The target is UPF0250 protein SAMN02949497_4546 from Gammaproteobacteria.

Target sequence: MSHASPLQFPCEFPIKAFGLDNGGFTQLVAEIARRHAPGLDDEAVTSRPSKGGKYLSVTLLIQAENQAQLDAIYRDLSACAEVVMAL

Starting nanobody, numbered sequentially along the chain: EVQLLESGGGEVQPGGSLRLSCAASGFTGSFLGEHWYRQAPGKQREWVSTIFIDGDTEYASSVKGRFTISRDNAKNTLYLQMSSLRAEDTAVYYCAKQPGKGPPSPGFFYWGQGTLVTVKP

Structure prediction before any mutation:
Amino acid sequence: MSHASPLQFPCEFPIKAFGLDNGGFTQLVAEIARRHAPGLDDEAVTSRPSKGGKYLSVTLLIQAENQAQLDAIYRDLSACAEVVMAL
Amino acid sequence: EVQLLESGGGEVQPGGSLRLSCAASGFTGSFLGEHWYRQAPGKQREWVSTIFIDGDTEYASSVKGRFTISRDNAKNTLYLQMSSLRAEDTAVYYCAKQPGKGPPSPGFFYWGQGTLVTVKP
């Protein structure tokens, strides 16, 4: 369900996902985002260990076209079992 | 009711510095992400910087190296230290905070009313 957005598009927008890294988590998160933002550059995907050391933190800098695109990325991240949290 | 109040805006010469503050009231938990956005006259609102609950920071390419985001959890206040200001930094700056519950989408963040920063040419 769409709703009015406080943002005007297009815009840069950061998304963060946390999960356990079994060797493919960064690629999994990037693949999920590319379903809705196929132009996502490799340079816009960064990852690092979380401060607690348990999870990998992946950050996506999305060139967002509209609110529905962002909502779809968050929906798919939330549905992904490997993603513990998306911000 | 959660309210965000930005302050610290003003007029400054090119090359100058300002520190913006965003005080939150009516919220007793932790925010998952705390953000600065800006909107220049006639332009779209653009993301400037984020500090996530884990302490990681991210910056838009246009401000990286010049702006520093930080927070003081005891005062429930978010800051943006702006340095080396340029005419293109002139905008209304908004703070936005992601609650601990609800969708992680900007439509569900709390938003402040904004504080004006003017960099005189």
């Amino acid at each position: 369900m769409s709703h009015a957005s406080p943002l005007q598009f297009p815009c840069e927008f950061p998304i963060k996902a946390f999960g356990l890294d079994n060797g493919g988590f960064t690629q999994l998160v990037a693949e999920i985002a590319r379903r809705h933002a196929p132009g996502l550059d490799d340079e816009a995907v960064t990852s690092r260990p979380s401060k607690g050391g348990k999870y990998l933190s992946v950050t996506l800098l999305i060139q967002a076209e509209n609110q529905a695109q962002l909502d779809a990325i968050y929906r798919d991240l939330s549905a992904c079992a490997e993603v513990v949290m998306a911000l | 009711e959660v309210q965000l109040l930005e302050s610290g805006g003003g007029e400054v010469q090119p090359g100058g510095s300002l520190r913006l503050s965003c005080a939150a009231s009516g919220f007793t938990g932790s925010f998952l992400g705390e953000h600065w956005y800006r909107q220049a006259p006639g332009k779209q609102r653009e993301w400037v910087s984020t500090i996530f609950i884990d302490g990681d920071t991210e910056y838009a390419s246009s401000v990286k190296g010049r702006f520093t985001i930080s927070r003081d959890n005891a005062k429930n206040t978010l800051y943006l230290q702006m340095s080396s200001l340029r005419a293109e930094d002139t905008a209304v700056y908004y703070c936005a905070k992601q609650p601990g519950k609800g969708p992680p989408s900007p439509g569900f963040f709390y938003w402040g009313q904004g504080t004006l920063v003017t960099v005189k040419p």

Every structure here was predicted, and every statement about binding was inferred from those models rather than measured.

## Variant 1: position 52

Mutating the binder's Phe52 to Glu, in CDR2, was predicted to impair binding. In the parent, the aromatic ring lay against Lys16 and Leu87 on the target's strands, whereas the variant could not be placed reliably. A carboxylate might have paired with the lysine, but the loss of a broad nonpolar surface probably mattered more. The starting design remained the parent.

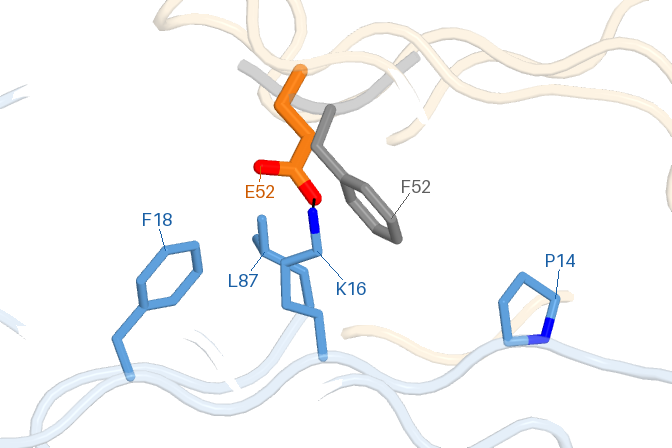
Phe52 to Glu, with the old side chain in gray, the new one in orange, and target Pro14, Lys16, Phe18 and Leu87 in blue. Only one of the repeated predictions is pictured each time, with dashes for its possible hydrogen bonds; some don't hold up in repeat predictions, and the text doesn't count them.

## Variant 2: positions 52, 105 and 107

Phe52 to Met, combined with Ser105 to Ala and Gly107 to Lys in CDR3, left predicted binding about the same. The binder adopted a different pose, with Met52 against target Phe18, Tyr55 and Met85. Ala105 lacked the hydroxyl of the serine, which had hydrogen bonded to target Gln67 and Asp71, and Lys107 found no lasting partner. The new arrangement may have offset the lost contacts, but the individual effects could not be separated, and none of the mutations was kept.

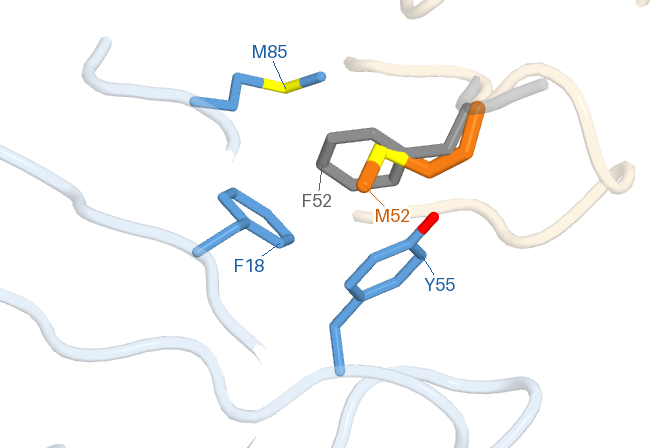
Phe52 to Met near target Phe18, Tyr55 and Met85, with the parent laid onto the new pose.

## Variant 3: positions 52 and 55

Together, Phe52 to Glu and Gly55 to Tyr were predicted to impair binding. Gly55, also in CDR2, had only grazed target Lys51, and the variant had no dependable pose. The added tyrosine evidently did not make up for removing the ring at position 52, so the parent stood.

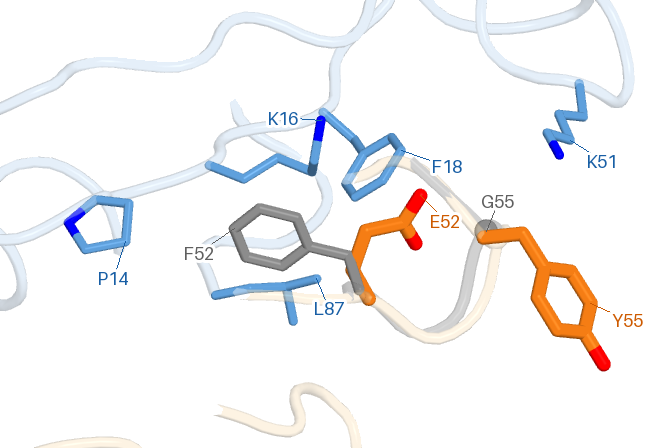
Phe52 to Glu and Gly55 to Tyr, laid onto the parent's pose near target Lys16, Lys51 and Leu87.

## Variant 4: position 54

Predicted binding was essentially unchanged by Asp54 to Trp in CDR2. The aspartate had rested against target Phe18, while the tryptophan met target Tyr55 and Val84 in a different pose. The large ring thus found nonpolar partners without any net advantage, and it was not adopted.

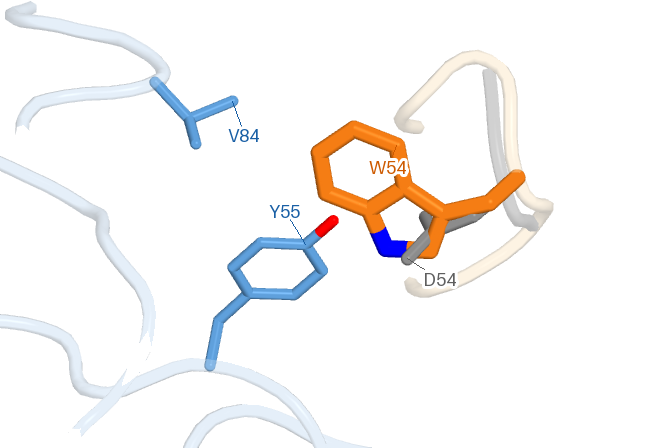
Asp54 to Trp beside target Tyr55 and Val84, with the parent superimposed on the new pose.

## Variant 5: position 54

Asp54 to His made little difference to predicted binding. Histidine preserved the contact with target Phe18 and also reached Met85. Elsewhere, hydrogen bonds appeared from binder Tyr37 to the backbone of target Glu12, from the backbone of binder Thr57 to target Arg48, and from binder Glu58 to target Thr59. These additions did not translate into a better design, and the parent kept its aspartate.

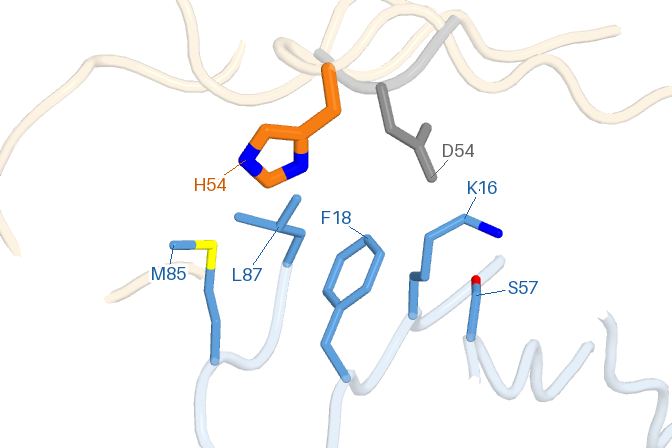
Asp54 to His among target Lys16, Phe18, Ser57, Met85 and Leu87.

## Variant 6: positions 54 and 107

Pairing Asp54 to Trp with Gly107 to Ser was predicted to leave binding much as it was. The pose shifted, and Trp54 again lay against target Tyr55 and Val84. Ser107 made no persistent contact where glycine had made only marginal ones, and the backbone of binder Pro104 lost its hydrogen bond to target Tyr74. Serine appeared to add nothing to the tryptophan, and both were set aside.

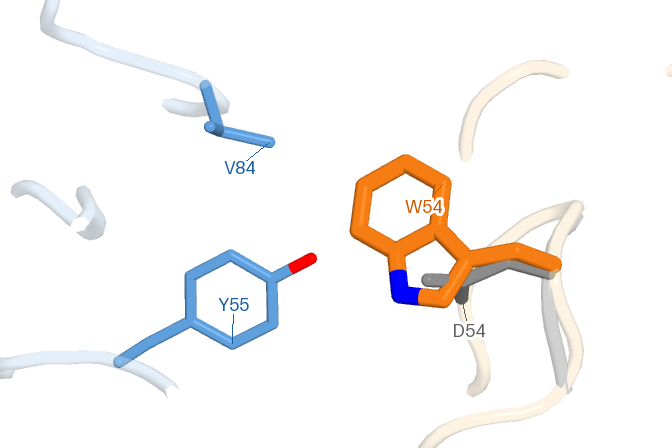
Asp54 to Trp with target Tyr55 and Val84, the parent overlaid on the new pose.

## Variant 7: position 106

Pro106 to Ile, in CDR3, was predicted to improve binding. Proline had touched a nonpolar patch formed by target Leu7, Phe13 and Leu70, and isoleucine retained Leu7 and Phe13. Meanwhile, binder Glu58 lost its salt bridge to target Arg48, and binder Pro104 and Ser105 lost hydrogen bonds to target Tyr74 and Gln67, respectively.

The contacts alone did not explain the gain. A larger aliphatic side chain, or a backbone freed from the proline ring, may have fitted the patch better. This variant became the parent.

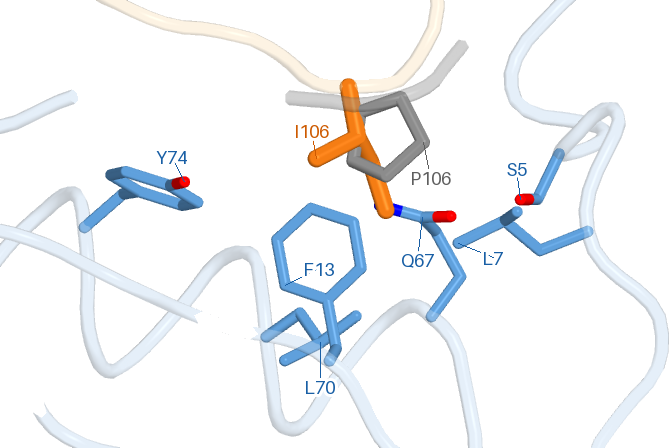
Pro106 to Ile near target Leu7, Phe13, Gln67, Leu70 and Tyr74.

## Variant 8: positions 103 and 106

Predicted binding improved with Pro103 to Leu and Ile106 to Leu, both in CDR3. Pro103 had lacked a stable partner, whereas Leu103 reached Tyr74 on a target helix. Leu106 stayed against target Leu7 and exchanged Phe13 for Pro6, a target residue that binder Trp111 ceased to contact. Either leucine could have helped by covering nonpolar surface, and this comparison could not divide the credit. Both were carried forward.

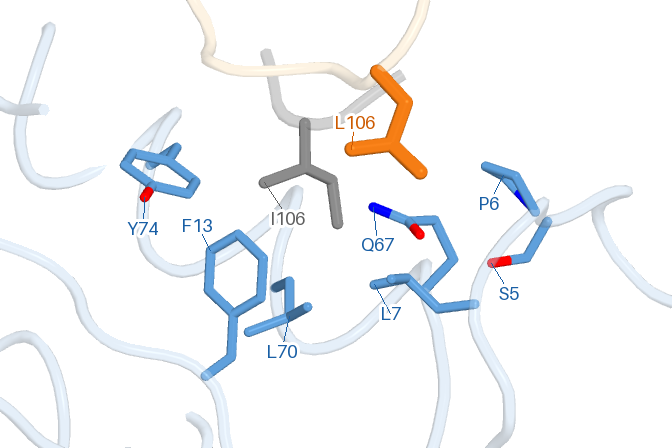
Ile106 to Leu, with target residues including Pro6, Leu7 and Phe13.

## Variant 9: positions 32, 52 and 106

The combination of Leu32 to Trp in CDR1, Phe52 to Val and Leu106 to Tyr was predicted to impair binding severely. In the parent, Leu32 had covered target Met85 and Leu87, Phe52 had covered target Pro14, Lys16 and Leu87, and Leu106 had met target Pro6 and Leu7. No reliable pose emerged for the variant, which was discarded. All the replacements could offer nonpolar surface, so size and shape probably mattered, although no single mutation could be blamed.

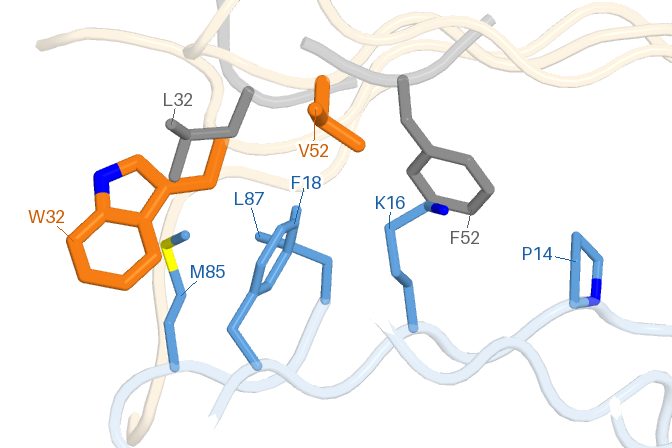
Phe52 to Val and Leu32 to Trp near target Pro14, Lys16, Phe18, Met85 and Leu87.

## Variant 10: position 106

Returning Leu106 to Ile was predicted to impair binding. The pose shifted, and in place of leucine's packing against target Pro6 and Leu7, isoleucine only brushed Leu7, Phe13 and Gln67. Binder Trp111 gained contact with target Ser5, but the backbone of binder Asp54 lost a hydrogen bond to target Arg48.

Because Leu103 was held constant, this variant isolated a preference for leucine at 106. Isoleucine branches closer to the backbone, which may have suited the target loop less well. Leu106 stayed.

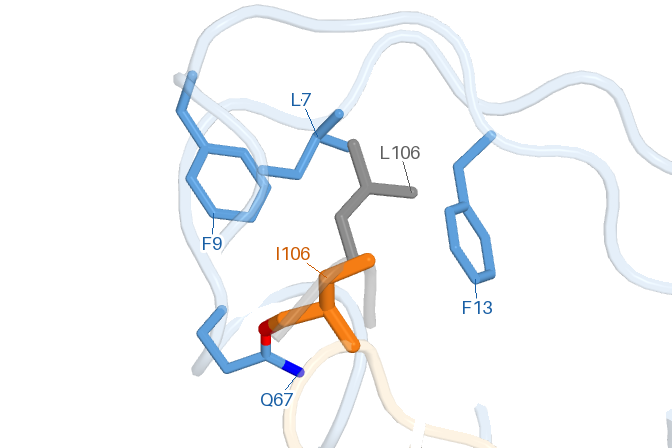
Leu106 to Ile near target Leu7, Phe9, Phe13 and Gln67, with the parent laid onto the new pose.

## Variant 11: position 104

Changing Pro104 to Glu in CDR3 impaired predicted binding. Proline had sat against target Tyr74, while glutamate held no consistent contact. Proline rings often stack well on aromatic side chains and also stiffen loops, so the mutation may have cost both packing and loop shape. The proline was retained.

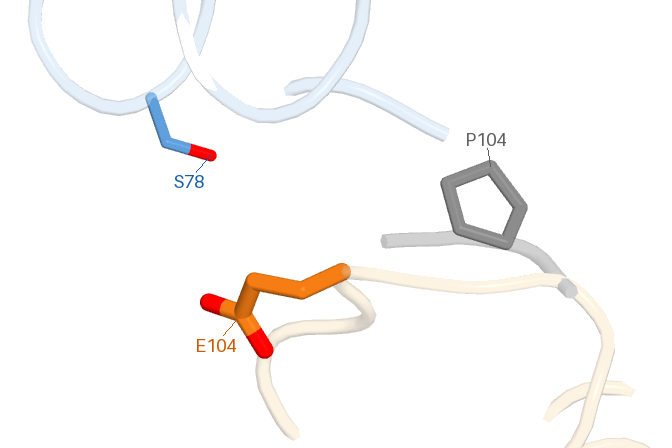
Pro104 to Glu near target Ser78, with the parent superimposed on the new pose.

## Variant 12: position 33

Gly33 to Ala, in CDR1, was predicted to impair binding. Neither residue engaged the target steadily. Elsewhere, the backbone of binder Arg45 gained a hydrogen bond to target Gln8, and binder Leu103 reached target Arg75. These contacts offered no explanation for the decline, and the parent was unchanged.

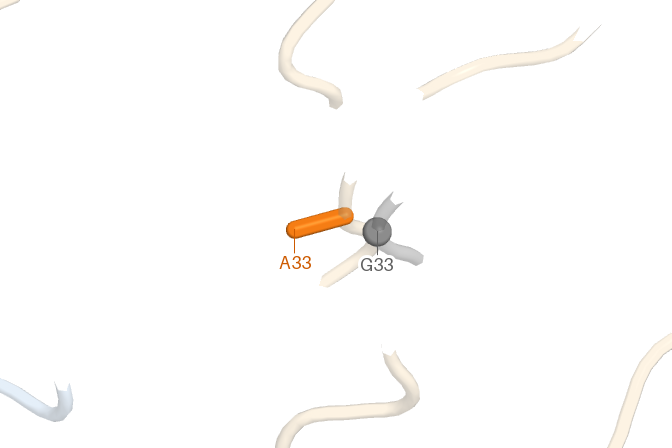
Gly33 to Ala, with no target residue close enough to be drawn.

## Variant 13: positions 33 and 106

Introducing Gly33 to Ala together with Leu106 to Ile impaired predicted binding, as each had alone. Ala33 still had no steady partner. In a shifted pose, Ile106 lay against target Leu70 and Tyr74, with a backbone hydrogen bond to Gln67, and binder Phe109 met target Phe13. However, binder Gln44 lost contact with target Gln8, and binder Asp54 lost its packing and salt bridge with target Lys16. The new helix contacts apparently did not repay the losses on the loop and strand, and the variant was dropped.

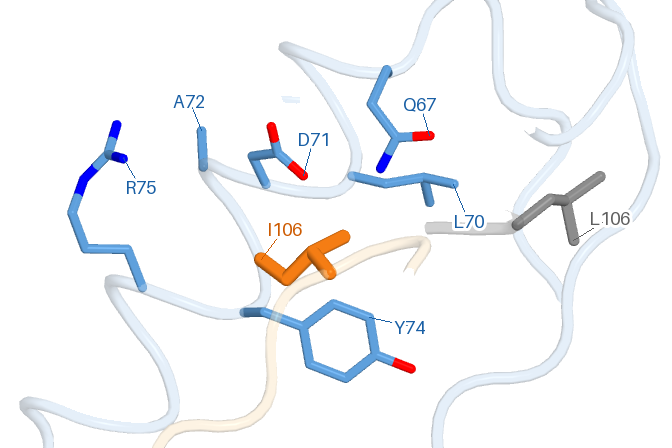
Leu106 to Ile near target Gln67, Leu70 and Tyr74, with the parent overlaid on the new pose.

## Variant 14: positions 33, 103 and 109

Gly33 to Ala, Leu103 to Pro and Phe109 to Leu were jointly predicted to improve binding. The restored Pro103 touched target Tyr74, as leucine had. Neither position 33 nor CDR3 position 109 held a steady target contact before or after, and binder Asp54 lost a salt bridge to target Arg48.

Direct contacts did not account for the result, though a change in how the binder's loops supported one another was possible. Since Ala33 alone had been unfavorable, the gain presumably depended on one or both of its companions. All three mutations passed into the new parent.

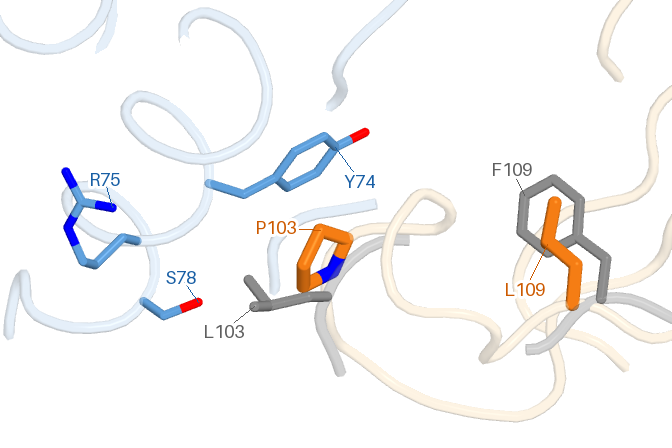
Leu103 to Pro and Phe109 to Leu, with target Tyr74, Arg75 and Ser78.

## Variant 15: position 32

Leu32 to Ile was predicted to impair binding greatly. Leucine had spanned target Met85 and Leu87, but isoleucine reached only Leu87, and the pose moved. Binder Thr50 gained packing against target Pro14, and binder Glu58 gained hydrogen bonds to target Thr46 and Thr59. At the same time, framework residues Tyr37, Gln44 and Arg45 lost contacts with target Leu7, Gln8 and Pro6, respectively. Moving one methyl branch seemed enough to disturb a distant part of the interface, so Leu32 was kept.

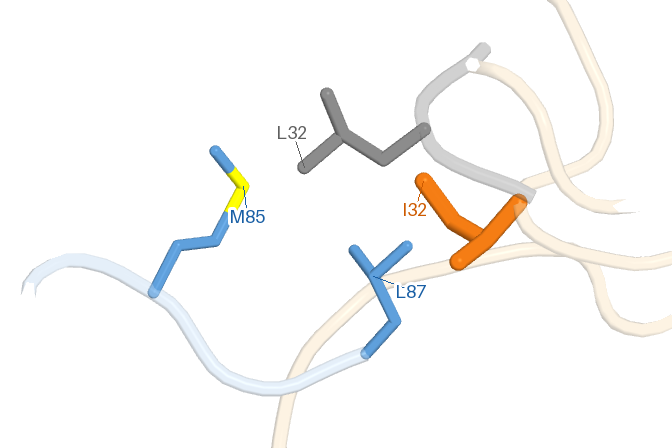
Leu32 to Ile beside target Met85 and Leu87.

## Variant 16: position 58

With Glu58 to Pro in CDR2, binding was predicted to improve. Glutamate had lain against target Pro14 and Thr59, while proline only skimmed Pro14, so added contact was not the explanation. The glutamate's salt bridge to target Arg48 had already disappeared in variant 7. Its charge may therefore have been dispensable, and proline may have steadied the local backbone. This variant replaced the parent.

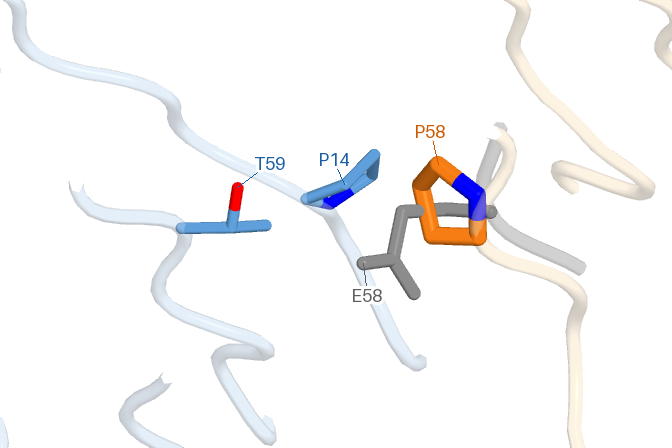
Glu58 to Pro beside target Pro14 and Thr59.

## Variant 17: position 50

Mutation of Thr50 to Trp, in CDR2, sharply impaired predicted binding. Threonine had scarcely reached target Pro14, whereas tryptophan pressed against both Phe13 and Pro14. The extra contact did not explain the loss, but the bulky ring may have crowded a region already served by binder Trp47 and Phe52. Threonine was retained.

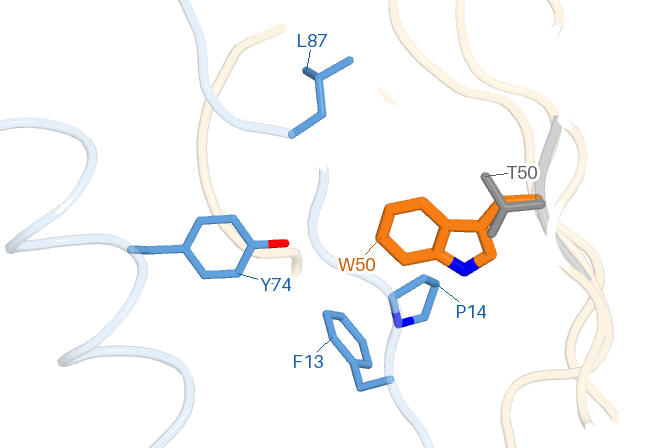
Thr50 to Trp among target Phe13, Pro14, Tyr74 and Leu87.

## What the predictions favored

The best design was variant 16, which had a confidently modelled interface and was predicted to bind far better than the start. Its net mutations were Gly33 to Ala, Glu58 to Pro, Pro106 to Leu and Phe109 to Leu.

Final sequence: EVQLLESGGGEVQPGGSLRLSCAASGFTGSFLAEHWYRQAPGKQREWVSTIFIDGDTPYASSVKGRFTISRDNAKNTLYLQMSSLRAEDTAVYYCAKQPGKGPPSLGFLYWGQGTLVTVKP

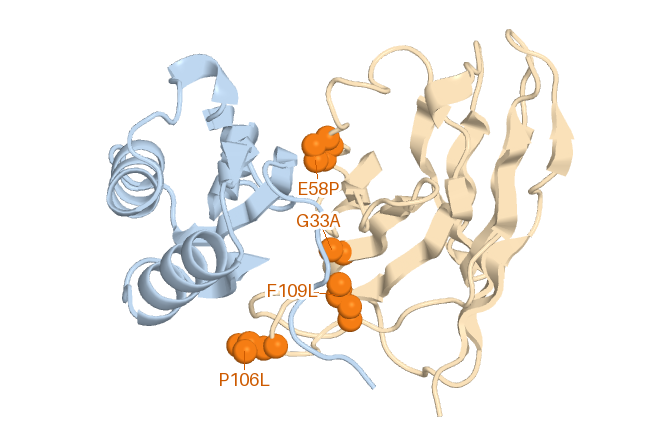
The whole final complex, with the target in pale blue, the binder in pale orange and the side chains that differ from the start as orange spheres.

On the target's strands, the predictions favored closely fitted nonpolar side chains bordered by acidic ones. Binder Leu32 and Phe52 shared target Leu87, and Phe52 and Trp47 shared target Pro14. Binder Asp54 and Asp56 formed salt bridges with target Lys16, and Asp56 also paired with target Arg48. Position 54 had tolerated aromatic replacements in the starting design, while Trp47 and Asp56 were never varied.

Along the target loop from Pro6 to Gln8, the favored design used framework Tyr37, Gln44 and Arg45, whose roles were inferred from contacts alone. At the target helix, binder Pro103 and Pro104 lay against Tyr74, and binder Ser105 hydrogen bonded to Gln67. The predictions also preferred leucine at binder position 106 and proline at 58, although neither was among the main contacts of the final model.

The predictions argued against glutamate at binder positions 52 and 104, isoleucine in place of leucine at 32 and 106, and the bulk of tryptophan at 50. Overall, they favored preserving the shape of the nonpolar contacts and the framework's hold on the target loop over simply adding contacts.